The target is a DUF4817 domain-containing protein from Araneoidea.

Target sequence: MANYTNAELADMLLAYGAADCSGPSAQRLYAERYPVRRTPSHNFFSRLHRRLAETGSFQRSAMNRERSPRTLDIERESATSGTGV

Starting antibody Fv, its heavy (HC) and light (LC) chains each numbered sequentially: VH: EVQLVESGGGLVKPGGSLKLSCAASGFTGDDPIESWVRQTPEKRLEWVAMIRLSFGLDYYPDSVKGRFTISRDNAKNTLYLQMSSLRSEDTAMYYCARFEGRGGMIYWGQGTLVTVSA VL: DIQMTQSPASQSASLGESVTITCLASQTVSYVLAWYQQKPGKSPQLLIYAARKARDGVPSRFSGSGSGTKFSFKISSLQAEDFVSYYCQQDYYPPLTFGGGTKLEIK

The predicted pose of the binder on its target:
């Protein structure tokens, strides 16, 4: 799983909105806008939007965020490359 | 074991053309983000081209747009910079460099010198 | 285009001292900023990415901080090999502009 920062996640949501909530279009727009960043899979954009809309947070779990982002580990390969985890 | 090796630099007159090559080895990613960066005699670093082939994207600063073209031959794992209408201010050491997705150009070649002089 | 203003252009210091180099961006680059070291006759080498994250193998005396438009790079406890040149670069949006560089010289 990739650990994205809150700023990266916010930028992905802005791309998603600018792309009329189309995952594939958001992916291309994000890659065009931020050409040196890892670009998530096209389905990550809608999942991220849903998480924010349903929970008010980018984080899968607020409790995991408070501990440590790395050590114990979680987060992988879904997509083309991965938060908080 | 990752390597980038530039070649193709040399002396050329103003208005001339030159094609630089950058042979890559030891890389395994499928979304390469690669650049050409030049360093002038005054030691200024200037980014001059970038390609992200996975999305069909290439980028140039205005100073070289229309004169320089970046391209990649995936079969040969080689990055190119075609330079035309060269000017004396294009004199520099030219490096190829490659990003990882976290930011920053982690891999650099040794450079190839381009001198544009009458 | 995003302009990067790096200061100082040169700095003298003694072994064991600390120095701080600053880069100012003409508009926000979030924290998408890198710091490079360049030894004479060599290509630049990445030390810090994402404003504050050290590349694997970089000594702990090198650190970066900042976000938005103002960024700092600090070298603590200067070693002889640190008296070389340093550059910042924003990787936020093309053109991916560099700062003008800082040459660090031993006093």
């Amino acid at each position: 799983m990739a650990n994205y920062t809150n700023a990266e996640l916010a930028d992905m949501l802005l791309a998603y909105g600018a792309a009329d909530c189309s995952g594939p279009s958001a992916q291309r727009l994000y890659a065009e806008r931020y050409p040196v960043r890892r670009t998530p899979s096209h389905n990550f954009f809608s999942r991220l939007h849903r998480r924010l809309a349903e929970t008010g947070s980018f984080q899968r779990s607020a409790m995991n965020r408070e501990r440590s982002p790395r050590t114990l580990d979680i987060e992988r390969e879904s997509a083309t490359s991965g938060t908080g985890v | 074991e990752v390597q980038l090796v530039e070649s193709g630099g040399g002396l050329v007159k103003p208005g001339g053309s030159l094609k630089l090559s950058c042979a890559a080895s030891g890389f395994t990613g499928d979304d390469p983000i690669e650049s050409w960066v030049r360093q002038t005699p005054e030691k200024r670093l200037e980014w001059v081209a970038m390609i992200r082939l996975s999305f069909g994207l290439d980028y140039y600063p205005d100073s070289v747009k229309g004169r320089f073209t970046i391209s990649r031959d995936n079969a040969k794992n080689t990055l190119y910079l075609q330079m035309s209408s060269l000017r004396s201010e294009d004199t520099a050491m030219y490096y190829c460099a490659r990003f990882e997705g976290r930011g920053g150009m982690i891999y650099w070649g040794q450079g190839t010198l381009v001198t544009v002089s009458a | 285009d995003i302009q990067m203003t790096q200061s100082p252009a040169s700095q003298s210091a003694s072994l064991g001292e600390s120095v701080t180099i600053t880069c100012l961006a003409s508009q926000t680059v979030s924290y998408v900023l890198a710091w490079y070291q360049q030894k004479p006759g060599k290509s630049p080498q990445l030390l810090i990415y994402a404003a504050r994250k050290a590349r694997d193998g970089v000594p702990s005396r090198f650190s970066g901080s900042g976000s938005g438009t103002k960024f700092s790079f600090k070298i603590s406890s200067l070693q002889a090999e640190d008296f070389v040149s340093y550059y910042c670069q924003q990787d936020y949006y093309p053109p991916l502009t560099f700062g003008g560089g800082t040459k660090l010289e031993i006093k």

All structures and binding effects here are computed predictions, not measurements.

## Mutant 1

Q: The starting design has no reliable pose, so its contacts are unknown. What does HC Arg52Phe + HC Phe55Thr + LC Tyr31Leu do?

A: The calculation disfavors it. These CDR-H2 and CDR-L1 edits yield no dependable pose to explain why, and the start remains the running best.

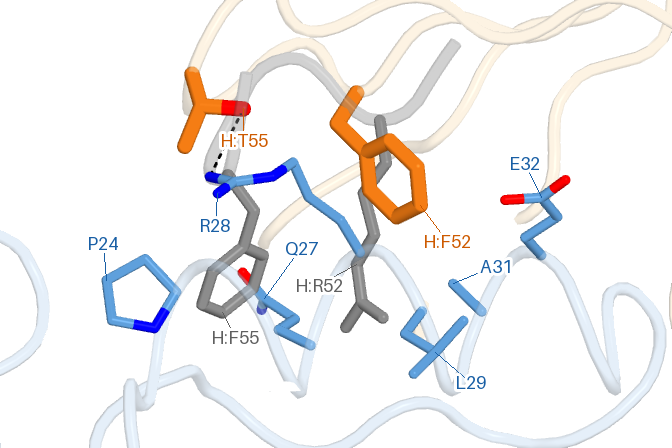
Overlay of HC Arg52Phe + HC Phe55Thr near target Gln27, Arg28 and Glu32, with old side chains gray, new ones orange and target residues blue. Only one of the repeated predictions is pictured each time, with dashes for its possible hydrogen bonds; the discussion ignores those that don't recur across predictions.

## Mutant 2

Q: With contacts still unknown, how does HC Glu100Phe + LC Asp91Ser + LC Tyr92Phe fare in the CDR3 loops?

A: Predicted affinity is about the same. Removing two negative charges and a phenolic hydroxyl leaves the pose uncertain, so the start stays.

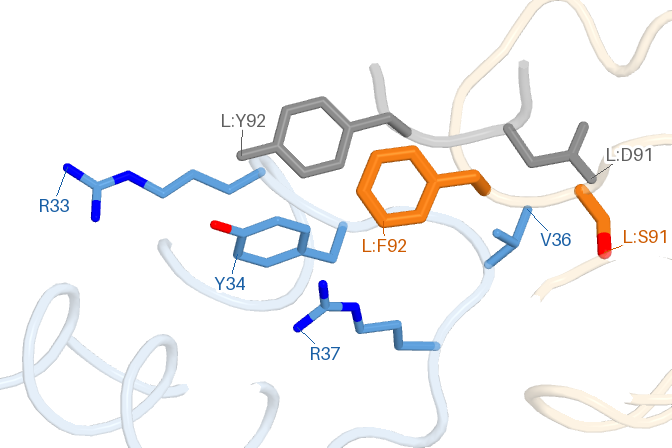
LC Asp91Ser + LC Tyr92Phe near target Arg33, Tyr34, Val36 and Arg37.

## Mutant 3

Q: HC Arg102Asp + LC Asp91Tyr reverses one CDR3 charge and replaces another with a ring, neither at a known contact. What follows?

A: The modelled interface improves, making this the running best. A pose emerges with LC Tyr91 against target Val36, while HC Asp102 has no consistent partner. A ring plausibly suits valine better than a carboxylate does, though neither edit is isolated.

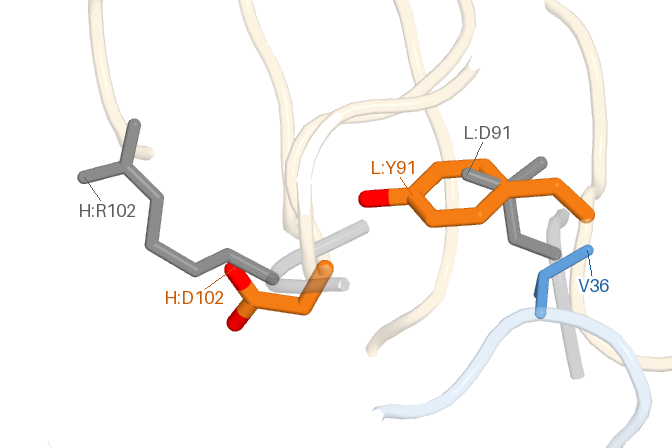
HC Arg102Asp + LC Asp91Tyr with target Val36.

## Mutant 4

Q: HC Ile33 touches target Val36, and HC Met50 touches Pro35 and Val36. HC Phe55 lies against target Gln27, Ala31 and Thr39, with a backbone hydrogen bond to Arg28. What about HC Ile33Val + HC Met50Lys + HC Phe55Leu?

A: Predicted affinity falls sharply, and the mutant is dropped. The pose becomes unreliable, perhaps because lysine brings charge to a nonpolar patch.

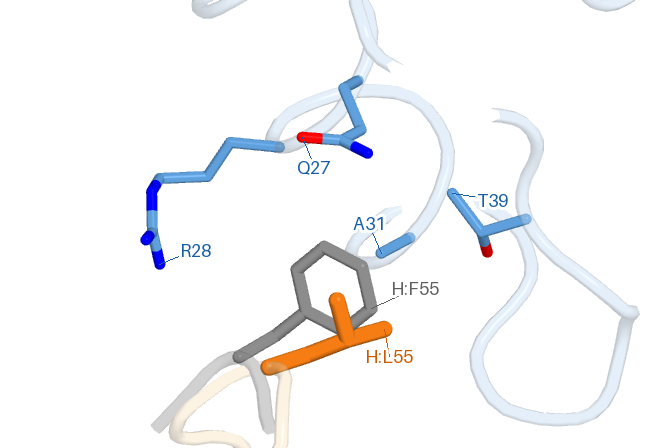
Overlay of HC Phe55Leu near target Gln27, Arg28, Ala31 and Thr39.

## Mutant 5

Q: HC Phe99 rests on target Val36, which LC Leu96 grazes, and LC Tyr93 meets target Arg33 and Pro35. How does HC Phe99Glu + LC Tyr93Phe + LC Leu96Ile compare?

A: It is strongly disfavored by the calculation, so Mutant 3 stands. No trustworthy pose remains. Burying glutamate beside target Val36 is the likeliest cost.

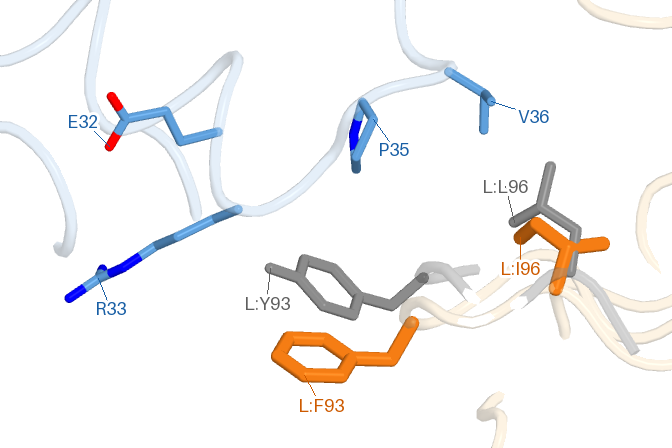
Overlay of LC Tyr93Phe + LC Leu96Ile near target Arg33, Pro35 and Val36.

## Mutant 6

Q: HC Gly101 brushes target Val36 and Arg38, LC Tyr31 skims target Thr5 and Glu8, and LC Val32 has no regular contact. What does HC Gly101Gln + LC Tyr31His + LC Val32Phe do?

A: Predicted affinity rises, and all three edits carry forward. HC Gln101 packs against target Arg38, LC His31 against Thr5, and LC Phe32 against Glu8 and Arg37. The larger side chains at HC 101 and LC 32 probably fill empty space.

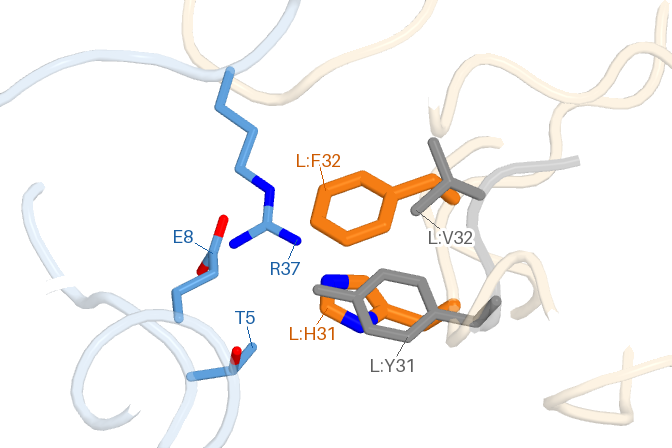
LC Tyr31His + LC Val32Phe with target Thr5, Glu8 and Arg37.

## Mutant 7

Q: HC Gln101 contacts target Arg38, LC Ser30 has no stable partner, and LC Pro94 sits on target Pro35. What comes of HC Gln101Ile + LC Ser30Asp + LC Pro94Leu?

A: The modelled interface deteriorates, leaving Mutant 6 in place. HC Ile101 and LC Leu94 keep those partners and LC Asp30 grazes target Ala7, but the pose moves and LC Tyr93 leaves target Pro35. Losing proline's rigidity may unsettle CDR-L3.

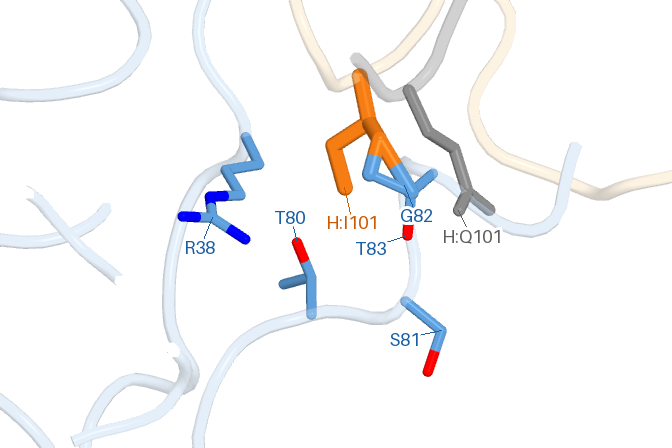
Overlay of HC Gln101Ile near target Arg38 and Thr80 to Thr83.

## Mutant 8

Q: HC Ile33 meets target Val36; HC Phe55 covers target Gln27, Arg28, Ala31 and Thr39; HC Leu57 spans target Ala31, Glu32 and Pro35. How does HC Ile33Phe + HC Phe55Tyr + HC Leu57Ile fare?

A: It is predicted to bind more weakly and is set aside. HC Phe33 still reaches target Val36, but HC Tyr55 keeps only Ala31 and Thr39, and HC Ile57 only Ala31. The reshaped CDR-H2 seems to fit the target helix less closely.

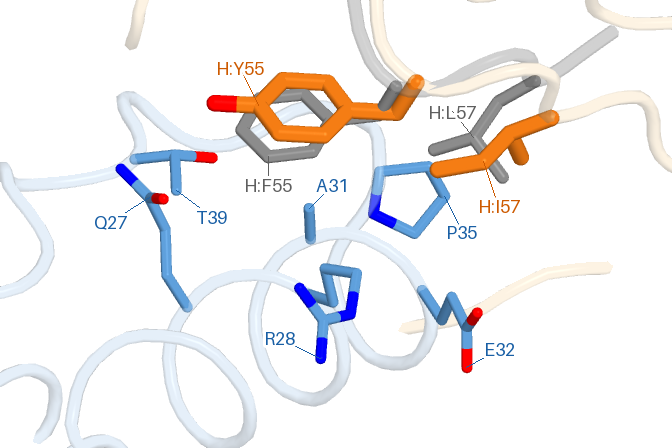
HC Phe55Tyr + HC Leu57Ile near target Gln27, Ala31, Glu32 and Pro35.

## Mutant 9

Q: LC Phe32 contacts target Glu8 and Arg37, LC Tyr91 contacts Val36, and LC Tyr93 contacts Arg33 and Pro35. What happens with LC Phe32Leu + LC Tyr91Ser + LC Tyr93Leu?

A: Predicted affinity falls, and Mutant 6 stays. The replacements only skim target Arg37, Val36 and Arg33, respectively. The shifted pose adds heavy-chain hydrogen bonds, which apparently cannot repay the loss of three rings.

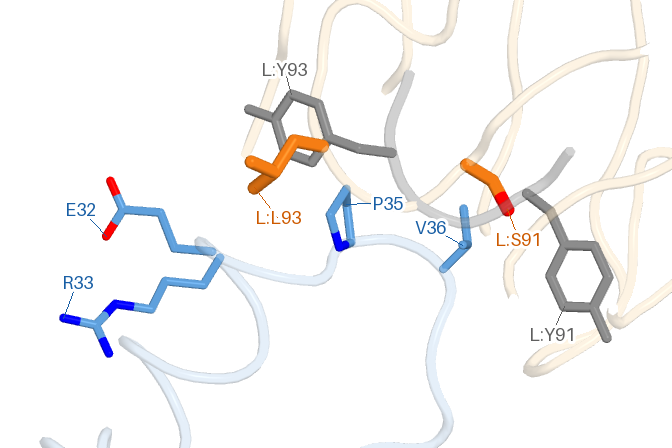
LC Tyr91Ser + LC Tyr93Leu near target Arg33, Pro35 and Val36.

## Mutant 10

Q: HC Arg52 hydrogen-bonds to target Thr39 and the backbone of Pro35 and Arg37. HC Tyr59 rests on target Pro35, and HC Phe99 on Val36. What about HC Arg52Thr + HC Tyr59Leu + HC Phe99Ile?

A: The modelled interface deteriorates badly, so nothing is kept. HC Leu59 retains target Pro35, but HC Thr52 just grazes it, and HC Ile99 hardly reaches Val36. Threonine is probably too short to replace arginine's hydrogen bonds.

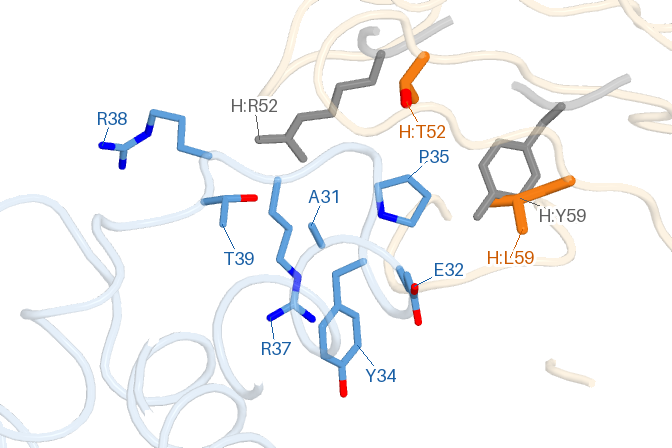
HC Arg52Thr + HC Tyr59Leu near target Pro35, Arg37 and Thr39.

## Mutant 11

Q: HC Gln101 lies against target Arg38, while LC Val29 and LC Ser30 lack consistent contacts. What does HC Gln101Ile + LC Val29Thr + LC Ser30Asp do?

A: The calculation favors it, giving a new running best. HC Ile101 keeps target Arg38, and LC Thr29 finds no partner. LC Asp30 hydrogen-bonds to target Thr5 and touches Ala7, despite Glu8's like charge nearby. HC Asp102 gains hydrogen bonds to the target backbone at Val36 and Arg38, although HC Arg52 loses those to Arg37 and Thr39. Mutant 7 shares two of these edits, so keeping LC Pro94, adding LC Thr29, or both probably makes the difference.

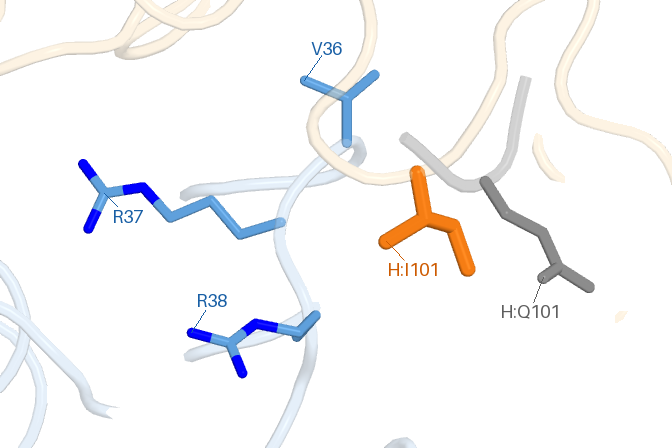
Overlay of HC Gln101Ile near target Val36, Arg37 and Arg38.

## Mutant 12

Q: HC Phe55 now touches target Ala31, HC Phe99 touches Val36, and HC Ile101 touches Arg38. How does HC Phe55Trp + HC Phe99Leu + HC Ile101Glu compare?

A: Predicted affinity holds roughly level, and Mutant 11 remains. HC Trp55 covers more target surface, HC Leu99 keeps Val36, and HC Glu101 adds Arg37. LC Tyr92 loses its backbone hydrogen bond to target Arg37, so gains and losses may cancel.

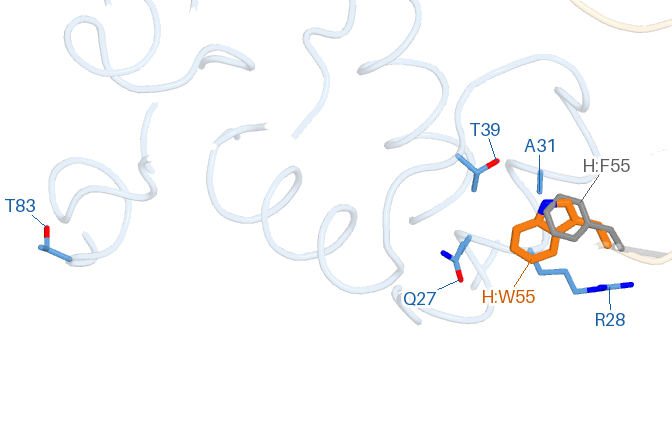
HC Phe55Trp with target Gln27, Arg28, Ala31 and Thr39.

## Mutant 13

Q: HC Asp102 forms a salt bridge with target Arg38 and hydrogen-bonds to the backbone at Val36 and Arg38. LC Phe32 contacts target Glu8 and Arg37. What follows from HC Asp102Glu + LC Phe32Leu?

A: It is predicted to bind far more weakly and is discarded. HC Glu102 keeps the salt bridge but loses both backbone bonds, and LC Leu32 scarcely reaches target Arg37. Preserving charge and hydrophobicity seems insufficient when shape changes.

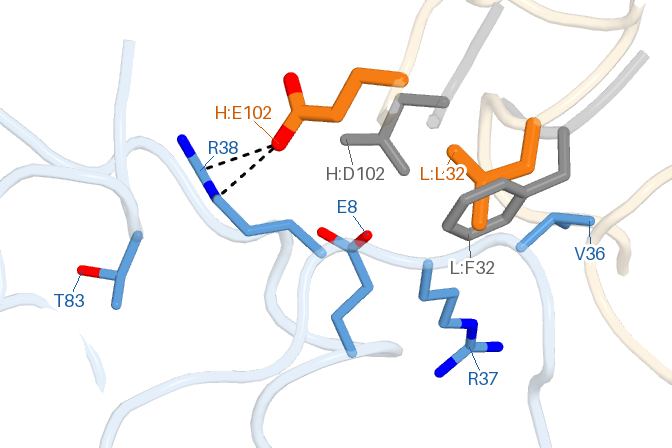
HC Asp102Glu + LC Phe32Leu near target Glu8, Val36, Arg37 and Arg38.

## Mutant 14

Q: LC Phe32 lies against target Glu8 and Arg37, and LC Tyr91 against Val36. What does LC Phe32Leu + LC Tyr91Asn do?

A: Predicted affinity falls steeply, so Mutant 11 stands. LC Asn91 still meets target Val36, but LC Leu32 only brushes Arg37, the pose shifts, and LC Asp30 loses target Thr5. Every mutant with LC Leu32 is disfavored, suggesting that the ring matters, though this edit never appears alone.

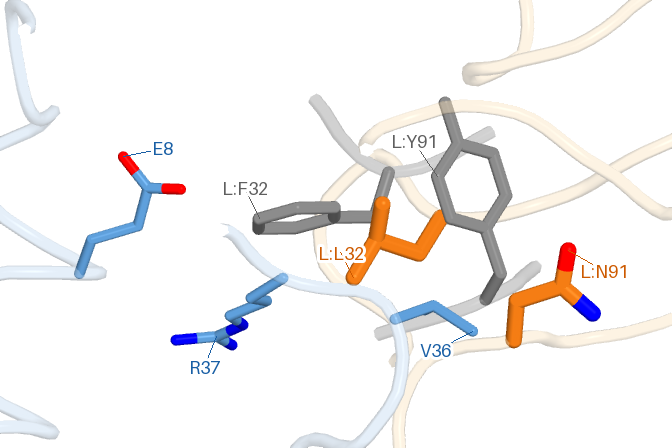
LC Phe32Leu + LC Tyr91Asn near target Glu8, Val36 and Arg37.

## Mutant 15

Q: HC Phe55 contacts target Ala31, HC Asp58 has no regular partner, and HC Phe99 contacts target Val36. How does HC Phe55Gly + HC Asp58Thr + HC Phe99Leu fare?

A: The modelled interface improves, and this becomes the running best. HC Leu99 keeps target Val36, and HC Ile101 gains Arg37. Neither HC Gly55 nor HC Thr58 holds a contact, so the contacts explain little. Glycine might relax the CDR-H2 turn.

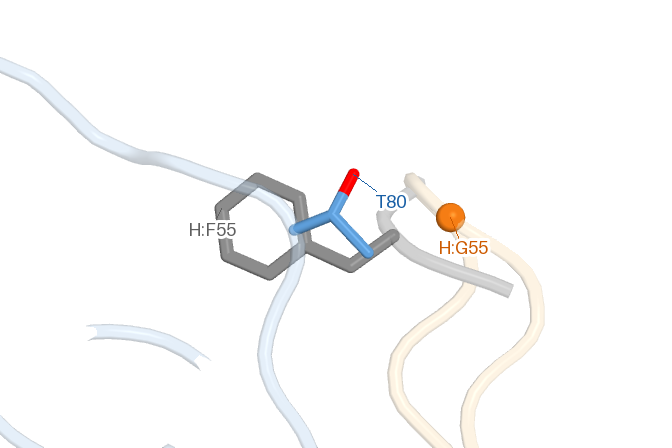
Overlay of HC Phe55Gly near target Thr80.

## Mutant 16

Q: HC Asp102 pairs with target Arg38, LC Asp30 contacts target Thr5 and Ala7, and LC Lys53 has no stable contact. What about HC Asp102Lys + LC Asp30Trp + LC Lys53Met?

A: The calculation heavily disfavors it, and Mutant 15 stays. No reliable pose survives. HC Lys102 would likely repel target Arg38, and LC Trp30 may be too bulky.

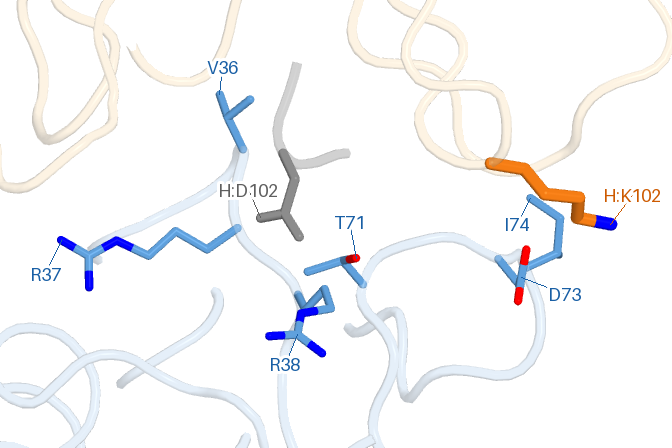
Overlay of HC Asp102Lys near target Val36, Arg37 and Arg38.

## Mutant 17

Q: HC Arg52 hydrogen-bonds to the backbone of target Pro35, HC Ser54 lacks a partner, and HC Leu57 touches target Glu32. What comes of HC Arg52Asn + HC Ser54Asp + HC Leu57Thr?

A: Predicted affinity falls markedly, and the edits are dropped. The pose becomes uncertain, possibly because the shorter side chains cannot reach their partners.

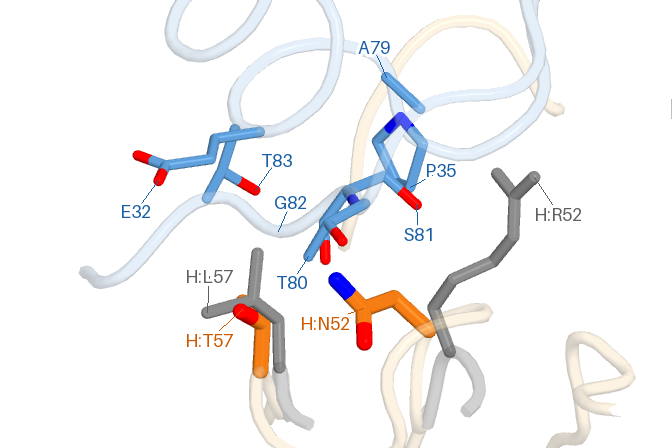
Overlay of HC Arg52Asn + HC Leu57Thr near target Glu32 and Pro35.

## What the predictions favor

Mutant 15, which builds on Mutants 3, 6 and 11, is the overall best, with a confident modelled interface and far higher predicted affinity than the start.

Final sequence: VH: EVQLVESGGGLVKPGGSLKLSCAASGFTGDDPIESWVRQTPEKRLEWVAMIRLSGGLTYYPDSVKGRFTISRDNAKNTLYLQMSSLRSEDTAMYYCARLEIDGGMIYWGQGTLVTVSA VL: DIQMTQSPASQSASLGESVTITCLASQTTDHFLAWYQQKPGKSPQLLIYAARKARDGVPSRFSGSGSGTKFSFKISSLQAEDFVSYYCQQYYYPPLTFGGGTKLEIK

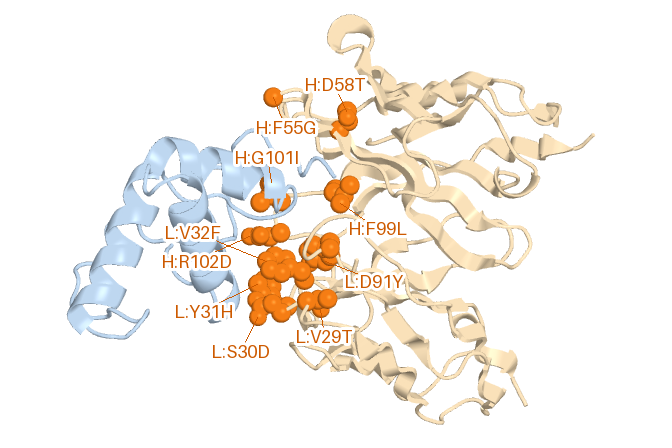
The final complex, with the target pale blue, the binder pale orange and side chains that differ from the start as orange spheres.

The predictions center on the target loop from Tyr34 to Arg38. They favor nonpolar or aromatic cover for its Pro35 and Val36, supplied by HC Met50, HC Tyr59, HC Leu99, LC Tyr91 and LC Pro94, with LC Tyr93 against target Tyr34. Target Arg37 and Arg38 suit packing from LC Phe32, LC Tyr92 and HC Ile101, plus a short acid, HC Asp102, that pairs with Arg38 and bonds to the loop backbone.

Around this core, the long HC Arg52 reaches the backbone of target Pro35, HC Leu57 meets Glu32, LC Asp30 bonds to Thr5, LC His31 meets Glu8, and LC Tyr92 bonds to Asp11. HC 55 needs no large side chain.

Since edits come in groups, the cautions are inferences: avoid charge at HC 50 or HC 99, a longer or positive residue at HC 102, replacing HC Arg52 or LC Pro94, and removing the rings at LC 32 and LC 91.